# A nanobody against a DUF317 domain-containing protein

Target, a DUF317 domain-containing protein from Micromonosporaceae: MTIGMRSARPLATADRWRPPLDYYLIRAPEAAADVEALVVEEFVRAADWTTVGLRGAVWTPSEPGWWSSAAHHRALRTDPGLRARVVPVDRAGAEATHRRLGGGPLPDETTLRDRFDDEQSFPVTTPLRLGPVEVPDGFADRRVYRVLFAGDPPTHRLPEVAAAPGRRQVGVDRFDWTLRRVGPGLAWSLDLTVLLAAAADHTVGPVLHELTSAVRRCGLLPVTTERFA

Starting nanobody, numbered sequentially: QVQLVETGGGSVQAGDSLTLSCAASERISSFTSLGWYRQVPGKEREPVAALHIRSGFRNYADSVEGRFTISRDNAKNTMYLRMSSLKPEDTAVYYCAAGVPSRGGDDELYWGQGTQVTVSS

Predicted complex (target, then binder):
Amino acid sequence: MTIGMRSARPLATADRWRPPLDYYLIRAPEAAADVEALVVEEFVRAADWTTVGLRGAVWTPSEPGWWSSAAHHRALRTDPGLRARVVPVDRAGAEATHRRLGGGPLPDETTLRDRFDDEQSFPVTTPLRLGPVEVPDGFADRRVYRVLFAGDPPTHRLPEVAAAPGRRQVGVDRFDWTLRRVGPGLAWSLDLTVLLAAAADHTVGPVLHELTSAVRRCGLLPVTTERFA
Amino acid sequence: QVQLVETGGGSVQAGDSLTLSCAASERISSFTSLGWYRQVPGKEREPVAALHIRSGFRNYADSVEGRFTISRDNAKNTMYLRMSSLKPEDTAVYYCAAGVPSRGGDDELYWGQGTQVTVSS
């Protein structure tokens, strides 16, 4: 059941960084060069940046206008026929396609979000902890995130996927990540360890978004972001 | 120690359906994922289906997509694999597996002992 009634954007966290929207084209099943739809979506984030919802809208040239269906956005991940036709694009690519297909200029992200009438909710769960939480000297907090992805990268992208592990210092905060297959080996995940120097966590959202977007550009579809510490 | 027990294997004809069960000694919520693998003698064990517990997301190998369905019953602490439209190439020993995160970042897998499925033409 969706309680995602159309609503105005809350103003409670105006200082909090907000991820840009994700854009996809849906290729026609019989003519891969043709575009049947443009998808715009975003994950709804809890205070700790974990996923609590997915919402968005779809534009089709054959029935102009924007419509919203949480079920459709979930089907991008779960329906193999549909998933095979999903192509990630940036906003500029989305706008070029929207203009070419008779839609005119792509509305700005504020306007697009006003069309997000339906939302898939996700359960809110506490982090899974595998033992005592050990925070290294010099840090105030340690978190472990897992971003789950649907699909497989095309063969020509495998070297980029294999090179995905890394580390970064952002100010006084430290980030280490790896991309690997998880569970029975049928899914991909980005596992991110975060060391925060203070209580502030403003660096987490942007780094999560940047890393998730890099994997998305390799052809994998984000499903959830969860905490395991 | 996590223990997994597969049941429901057997011999069937091509086109038939069969449902496998996997009972776990731990609560299903203790895992990050549950899944099924299969193995034909002389070949590597291959993944068949996965259920990611907290997200509810399910994956299938290409060879079984559309024919097999993974599900769970939390009250019975049991995972299922419903196999329909079975083919002779589905003949294998089927193993259930459960994943938990390890301190090293990789998931640790626990395995059942397997159940034989044989599909005759």
């Amino acid at each position: 059941m969706t309680i995602g009634m159309r609503s105005a954007r809350p103003l409670a966290t105006a200082d909090r960084w907000r991820p840009p929207l994700d854009y996809y084209l849906i290729r026609a099943p019989e003519a891969a060069a043709d575009v049947e739809a443009l998808v715009v979506e975003e994950f709804v984030r809890a205070a700790d940046w974990t996923t609590v919802g997915l919402r968005g809208a779809v534009w089709t040239p054959s029935e102009p206008g924007w419509w919203s269906s949480a079920a459709h956005h979930r089907a991008l991940r779960t329906d193999p026929g549909l998933r095979a036709r999903v192509v990630p694009v940036d906003r500029a690519g989305a706008e070029a396609t929207h203009r070419r297909l008779g839609g005119g200029p792509l509305p700005d992200e504020t306007t697009l979000r006003d069309r997000f009438d339906d939302e898939q909710s996700f359960p809110v769960t506490t982090p899974l902890r595998l033992g005592p939480v050990e925070v290294p000297d010099g840090f105030a907090d340690r978190r472990v995130y897992r971003v789950l992805f649907a699909g497989d990268p095309p063969t020509h992208r495998l070297p980029e996927v294999a090179a995905a592990p890394g580390r970064r210092q952002v100010g006084v905060d430290r980030f280490d990540w790896t991309l690997r297959r998880v569970g029975p080996g049928l899914a991909w995940s980005l596992d991110l360890t975060v060391l925060l120097a203070a209580a502030a966590d403003h660096t987490v959202g942007p780094v999560l978004h940047e890393l998730t977007s890099a994997v998305r550009r390799c052809g994998l579809l984000p499903v959830t972001t969860e905490r395991f510490a | 120690q996590v223990q997994l027990v597969e049941t429901g294997g057997g011999s069937v004809q091509a086109g038939d359906s069969l449902t496998l069960s996997c009972a776990a000694s731990e609560r299903i919520s203790s895992f990050t994922s549950l899944g099924w693998y299969r193995q034909v003698p002389g070949k590597e064990r291959e993944p068949v289906a996965a259920l990611h517990i907290r997200s509810g997301f399910r994956n299938y190998a290409d060879s079984v997509e559309g024919r097999f369905t993974i599900s769970r019953d939390n009250a019975k602490n049991t995972m299922y694999l419903r196999m329909s439209s079975l083919k002779p190439e589905d003949t294998a020993v089927y193993y259930c597996a459960a994943g938990v995160p390890s301190r090293g970042g990789d998931d640790e897998l626990y395995w059942g002992q397997g159940t034989q499925v044989t599909v005759s033409s």

Every structure and binding outcome here is computed rather than measured.

## CDR2 and the acidic residues of CDR3

Problem: If the binder carried Ser55 to Arg, Phe57 to Leu and Asp106 to Glu, would it bind more strongly?

Solution: No, predicted binding weakens, and the starting design remains the reference. In CDR2, Arg55 gains a salt bridge to target Glu226, but Leu57 trades the ring's contacts with target Leu148 and Val223 for Leu186. In CDR3, Glu106 loses the salt bridge to target Arg180. The pose shifts, and the losses apparently outweigh the gains.

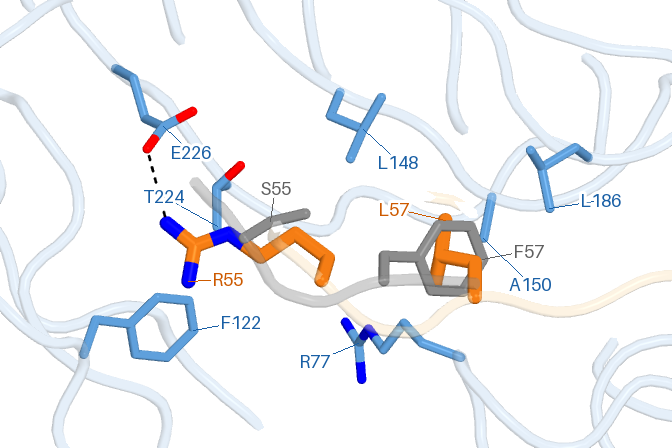
Phe57 to Leu and Ser55 to Arg near target Leu148 and Glu226, with old side chains gray, new ones orange and target residues blue. Here and below, any dashes link polar atoms that lie close in one sampled model; the description keeps to bonds found in a majority of the models.

Problem: Estimate whether Arg54 to Leu, Asn59 to Met and Asp107 to Ser improve, impair or maintain binding.

Solution: They likely impair it severely, and no reliable pose emerges. In the reference, CDR2's Arg54 hydrogen-bonds to target Thr125 and the backbones of Thr126 and Arg227, which a leucine side chain cannot do. Binder Asn59 rests on target Leu186, and Asp107 pairs with target Arg146 through a charge serine lacks.

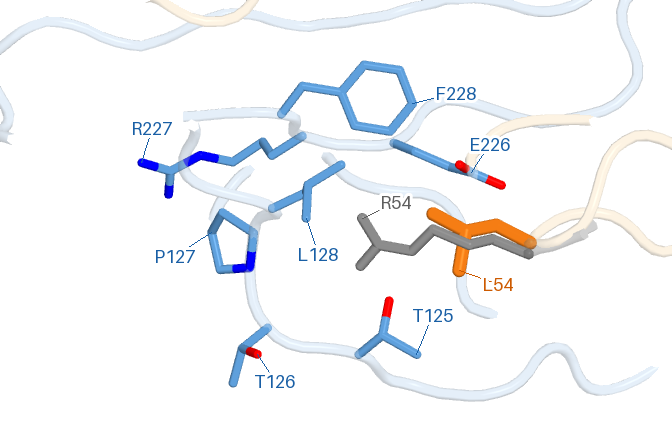
Arg54 to Leu, overlaid on the reference pose, near target Thr125, Thr126 and Arg227.

Problem: True or false: Gly35 to Trp, Arg54 to Asn and Pro101 to Tyr would boost affinity.

Solution: False; predicted affinity plunges, and the pose is uncertain. Asparagine can hydrogen-bond but may lack arginine's reach. Bulk may also matter, since CDR1's Gly35 grazes target Pro184 and CDR3's Pro101 sits against target Leu128, Leu130 and Phe228.

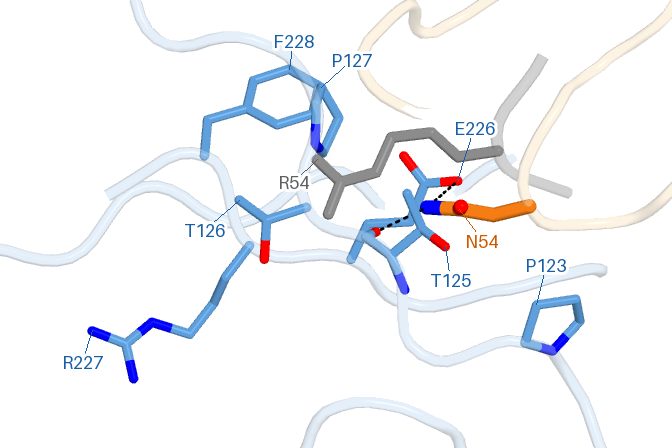
Arg54 to Asn near target Thr125, Thr126 and Arg227.

Problem: Would Ser33 to Asp, Gly105 to Ala, Asp106 to Tyr and Leu109 to Asp strengthen binding?

Solution: No, modelled binding weakens. The variant loses both the backbone hydrogen bond from position 105 and the salt bridge from 106 to target Arg180. Neither new aspartate finds a steady partner to compensate.

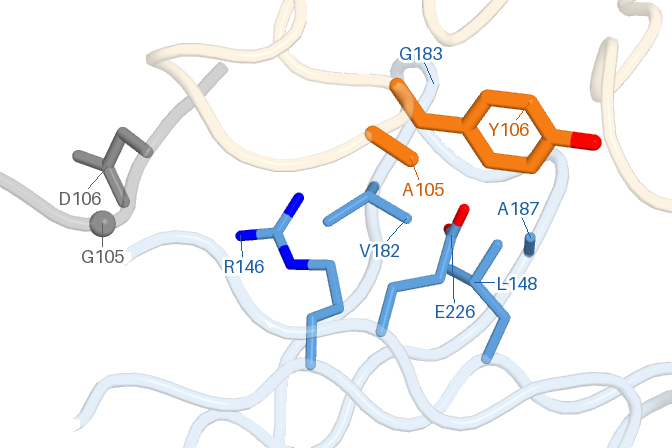
Gly105 to Ala and Asp106 to Tyr near target Arg146 and Val182, with the old binder overlaid on the new pose.

Problem: How would you estimate the effect of Ser33 to Gly with Asn59 to Lys?

Solution: They likely impair binding. CDR1's position 33 only skims the target either way. Lys59 exchanges packing on target Leu186 for a salt bridge to Asp152, but the pose shifts, separating binder Thr32 from target Phe228 and binder Pro47 from Leu186. The new charge pair may not repay that lost packing.

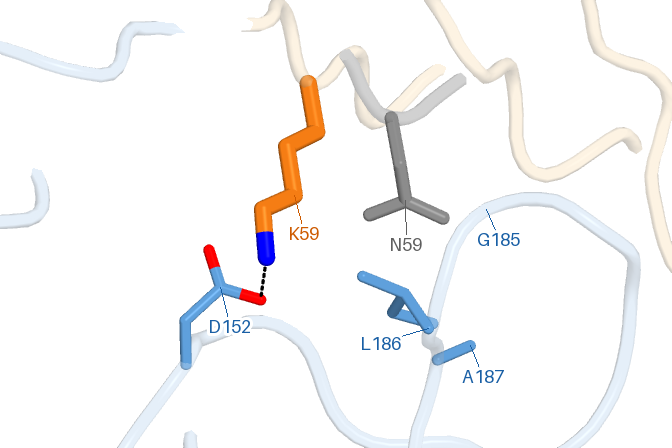
Asn59 to Lys near target Asp152 and Leu186.

## The CDR2 tip and position 101

Problem: True or false: Arg54 to Phe, Phe57 to Val, Pro101 to Asp and Asp107 to Ser would raise affinity.

Solution: False; computed affinity falls sharply, with no dependable pose. The variant removes Arg54's hydrogen-bonding group and Asp107's charge, shrinks the side chain at 57, and puts an acid where proline met hydrophobic target residues. Any of these could contribute.

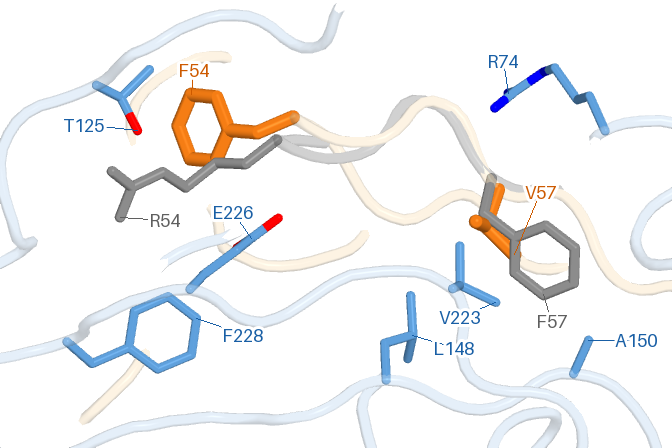
Arg54 to Phe and Phe57 to Val, overlaid on the reference pose, near target Thr125, Leu148 and Val223.

Problem: With Ser55 to Gln, Phe57 to Ile, Pro101 to Leu and Gly105 to Glu, would binding get stronger?

Solution: No, it is predicted to weaken. Gln55 adds a backbone hydrogen bond to target Arg74, and Glu105 retains the one to Arg180. But Ile57 loses target Thr78, Leu148 and Ala150, while Leu101 keeps only target Phe228. Reduced packing is a plausible cause.

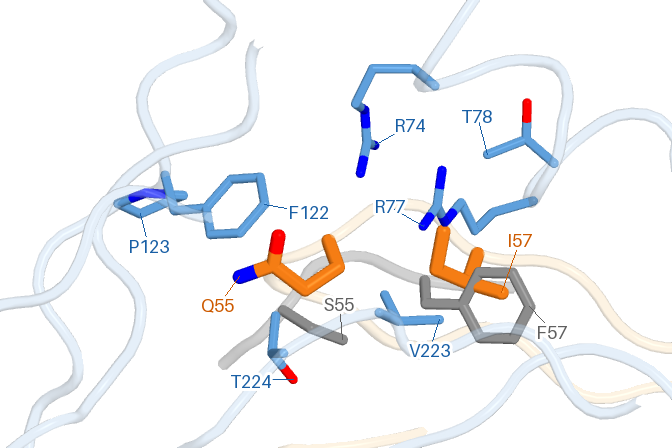
Phe57 to Ile and Ser55 to Gln near target Arg74, Arg77 and Val223.

Problem: Do Ser55 to Ala, Arg58 to Pro and Pro101 to Met improve, impair or maintain binding?

Solution: They likely improve it, and this variant becomes the reference. Ala55 still rests on target Thr224. Pro58 brushes target Arg74 and Thr78, where arginine had no steady contact, and may stiffen CDR2. Flexible Met101 keeps target Leu130 and Phe228 while exchanging Leu128 for Arg146. Each mutation's share is unknown.

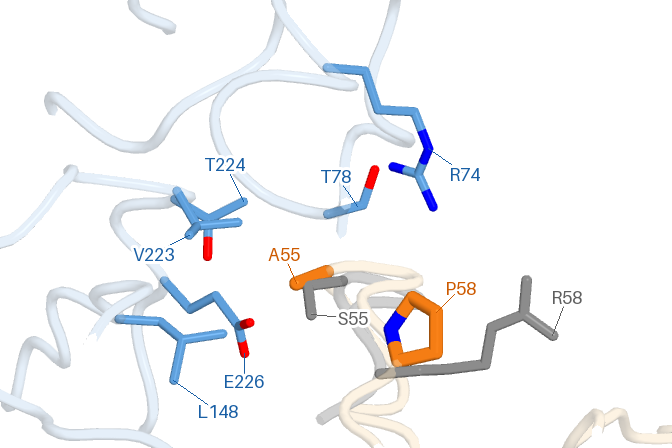
Ser55 to Ala and Arg58 to Pro near target Arg74, Thr78 and Thr224.

Problem: True or false: Ala50 to Ser, Arg54 to Tyr and Asn59 to Ser would increase affinity.

Solution: False; predicted affinity drops steeply, and the binder cannot be placed reliably. The serines replace residues beside target Pro184 and Leu186. Leu, Asn, Phe and Tyr at binder position 54 have now all accompanied an uncertain pose. This suggests Arg54 is an anchor, although it never changes alone.

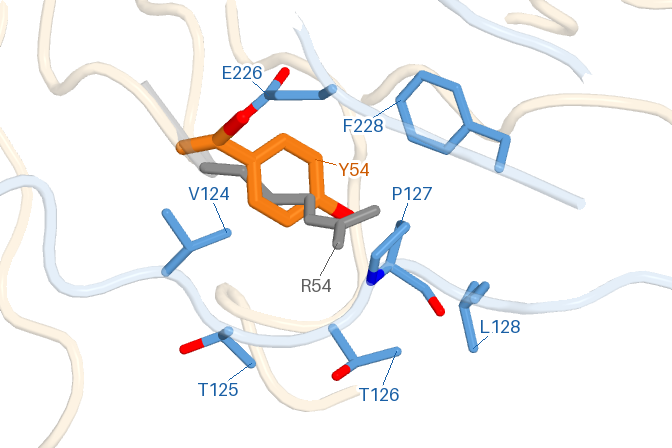
Arg54 to Tyr near target Thr125, Thr126 and Glu226.

## CDR1 and the flanks of CDR3

Problem: Would the binder hold more tightly with Thr32 to Tyr, Ser33 to Leu, Met101 to Arg and Leu109 to Val?

Solution: No, modelled binding weakens. Tyr32 adds a hydrogen bond to target Arg146, but Arg101 leaves target Leu130 and Arg146 and pairs with Glu226. Leu33 makes little contact, and shorter Val109 loses target Pro184. The pose shifts, and binder Arg54 releases the target's Thr126 backbone.

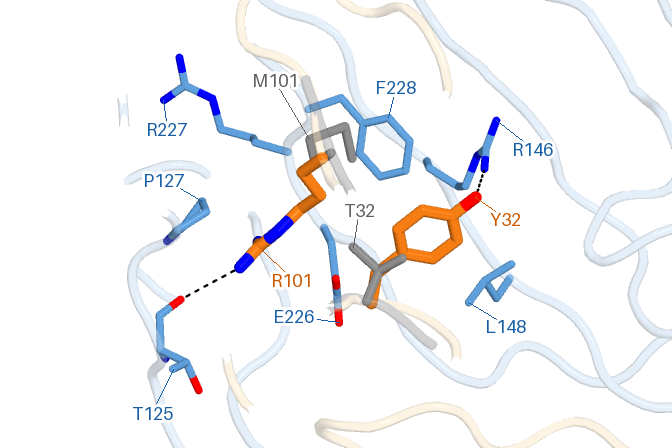
Met101 to Arg and Thr32 to Tyr near target Arg146, Glu226 and Phe228, with the old binder overlaid on the new pose.

Problem: What is your estimate for Ala97 to Trp with Met101 to Tyr?

Solution: They likely impair binding. Trp97, at the base of CDR3, newly reaches target Gly183 and Pro184, but Tyr101 loses target Arg146. Binder Ala55 and Phe57 also lose target Thr224 and Leu148, respectively, so the added bulk may unsettle CDR2.

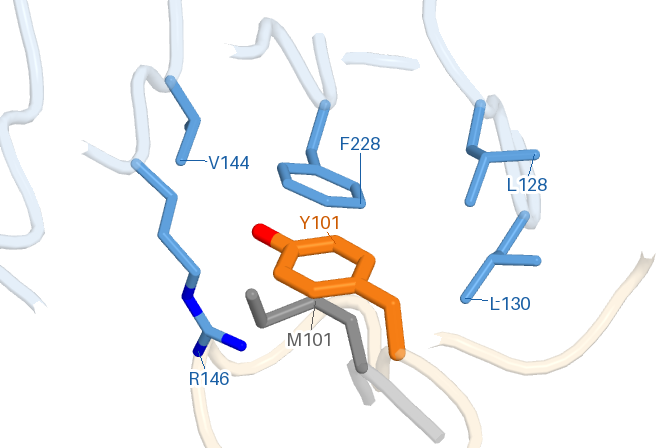
Met101 to Tyr near target Leu130, Arg146 and Phe228.

Problem: True or false: Ser33 to Gly, Gly56 to Ser and Leu109 to Val would enhance affinity.

Solution: False; computed affinity goes down. Gly33 remains marginal, and Ser56 preserves the backbone hydrogen bond to target Arg74. Val109 again loses target Pro184, while binder Arg54 and Phe57 lose target Thr126 and Leu148. Several small losses may add up.

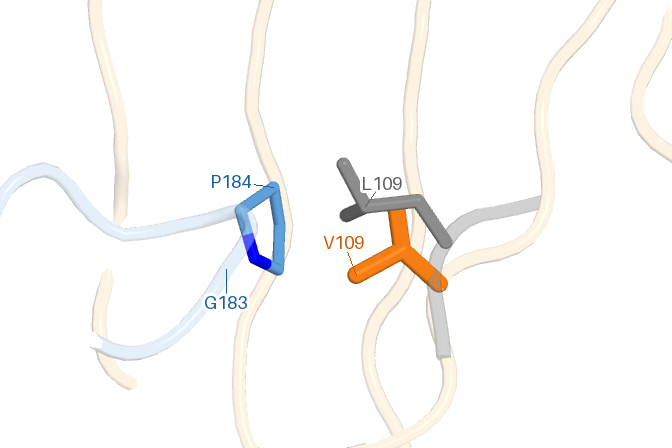
Leu109 to Val near target Gly183 and Pro184.

Problem: If the binder carried Phe57 to Trp, Gly105 to Glu and Asp107 to Phe, would binding strengthen?

Solution: No, it is expected to weaken. Trp57 gains target Arg74 but loses Leu148. Glu105 gives up the backbone bond to target Arg180, and uncharged Phe107 cannot keep the salt bridge to Arg146. CDR3 thus loses polar links to both arginines, a plausible cost.

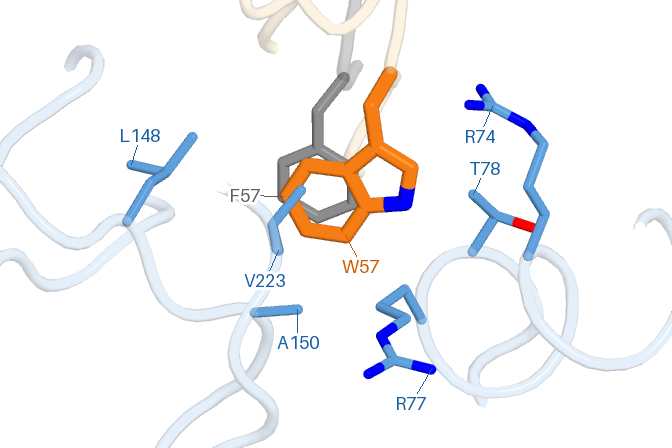
Phe57 to Trp near target Arg74, Arg77 and Leu148.

Problem: Estimate what Thr32 to Tyr and Arg103 to Ser do to binding.

Solution: They likely improve it, making this variant the reference. Threonine met only target Phe228, whereas the broad Tyr32 ring also covers Arg146 and Glu226. Arg103 merely skimmed a target loop; Ser103 settles against its Gly131 and forms a backbone hydrogen bond to target Arg142. Tyr32 also appeared in a variant predicted to be weaker, so context evidently matters.

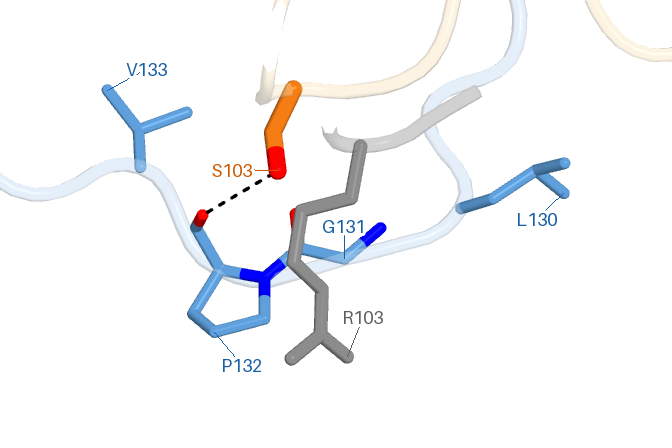
Arg103 to Ser near target Leu130, Gly131 and Pro132.

## Position 50 and the surrounding face

Problem: True or false: Tyr32 to Gln, Ala50 to Val, Phe57 to Thr and Tyr110 to Arg would boost affinity.

Solution: False; predicted affinity falls greatly. Gln32 keeps only target Phe228, and Thr57 replaces the ring's extensive packing with a hydrogen bond to the target's Thr78 backbone. Val50 reaches target Pro184 and Leu186, while position 110 stays peripheral. Losing both interface rings may explain the shifted pose.

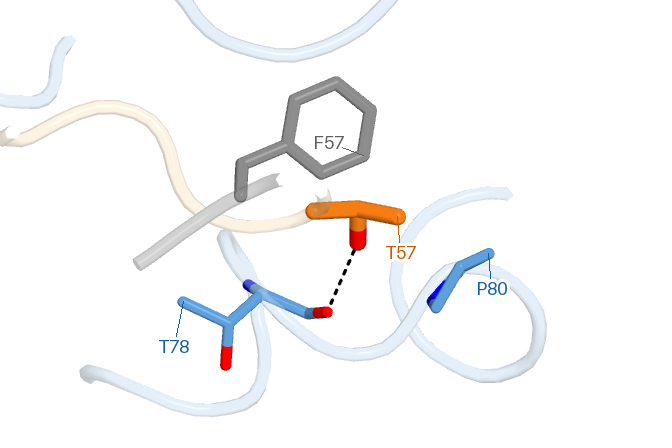
Phe57 to Thr near target Thr78 and Pro80, with the old binder overlaid on the new pose.

Problem: Would Ser29 to Asp, Ala50 to Met, His52 to Phe and Ser102 to Leu make binding stronger?

Solution: Yes, predicted binding strengthens, and this variant becomes the reference. In CDR2, Met50 extends from target Gly183 to Pro184, and Phe52 adds target Val182 and Ala187 to histidine's contact with Leu148. Asp29 has no steady partner, and Leu102 only grazes target Leu130. Fuller hydrophobic packing probably helps, despite lost contacts with target Leu186, though no mutation is isolated.

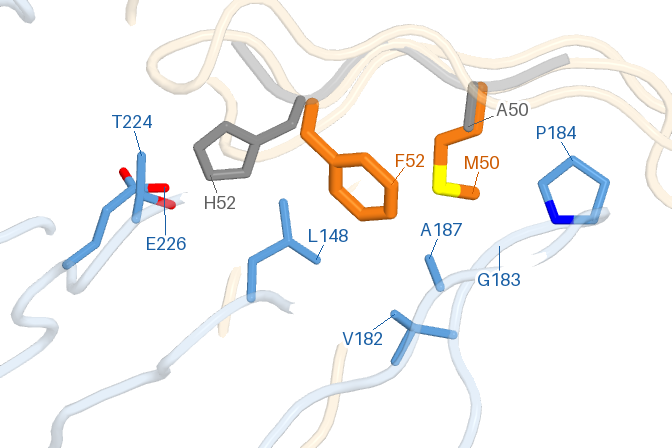
His52 to Phe and Ala50 to Met near target Leu148, Val182, Pro184 and Ala187.

## What the target wants

That last variant is the best overall, with a confidently modelled interface and far better predicted binding than the start: QVQLVETGGGSVQAGDSLTLSCAASERIDSFYSLGWYRQVPGKEREPVAMLFIRAGFPNYADSVEGRFTISRDNAKNTMYLRMSSLKPEDTAVYYCAAGVMLSGGDDELYWGQGTQVTVSS

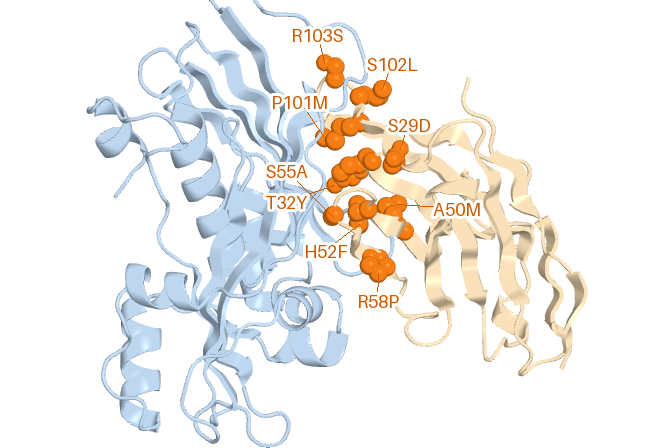
The final complex, with the target pale blue, the binder pale orange and side chains that differ from the start as orange spheres.

The predictions favor a hydrophobic CDR2 face. Binder Phe57 bridges the target's helical Arg77 and Thr78 and its strand residues Leu148, Ala150 and Val223, while Met50 and Phe52 cover the region from target Val182 to Ala187. Nearby, they favor small Ala55 and Gly56 alongside Pro58. Around target Arg146 and Phe228, they favor a ring at binder position 32 and flexible methionine at 101, with small serine further along at 103.

They also favor keeping the polar anchors: binder Arg54 against the target's Thr125 and Thr126 loop, and Asp107, which now pairs with both target Arg146 and Arg180.

The models argue against replacing Arg54 or Phe57, stripping acidic side chains from CDR3, shortening Leu109, or trading packing for a new salt bridge. Since mutations always come in groups, these preferences remain inferences.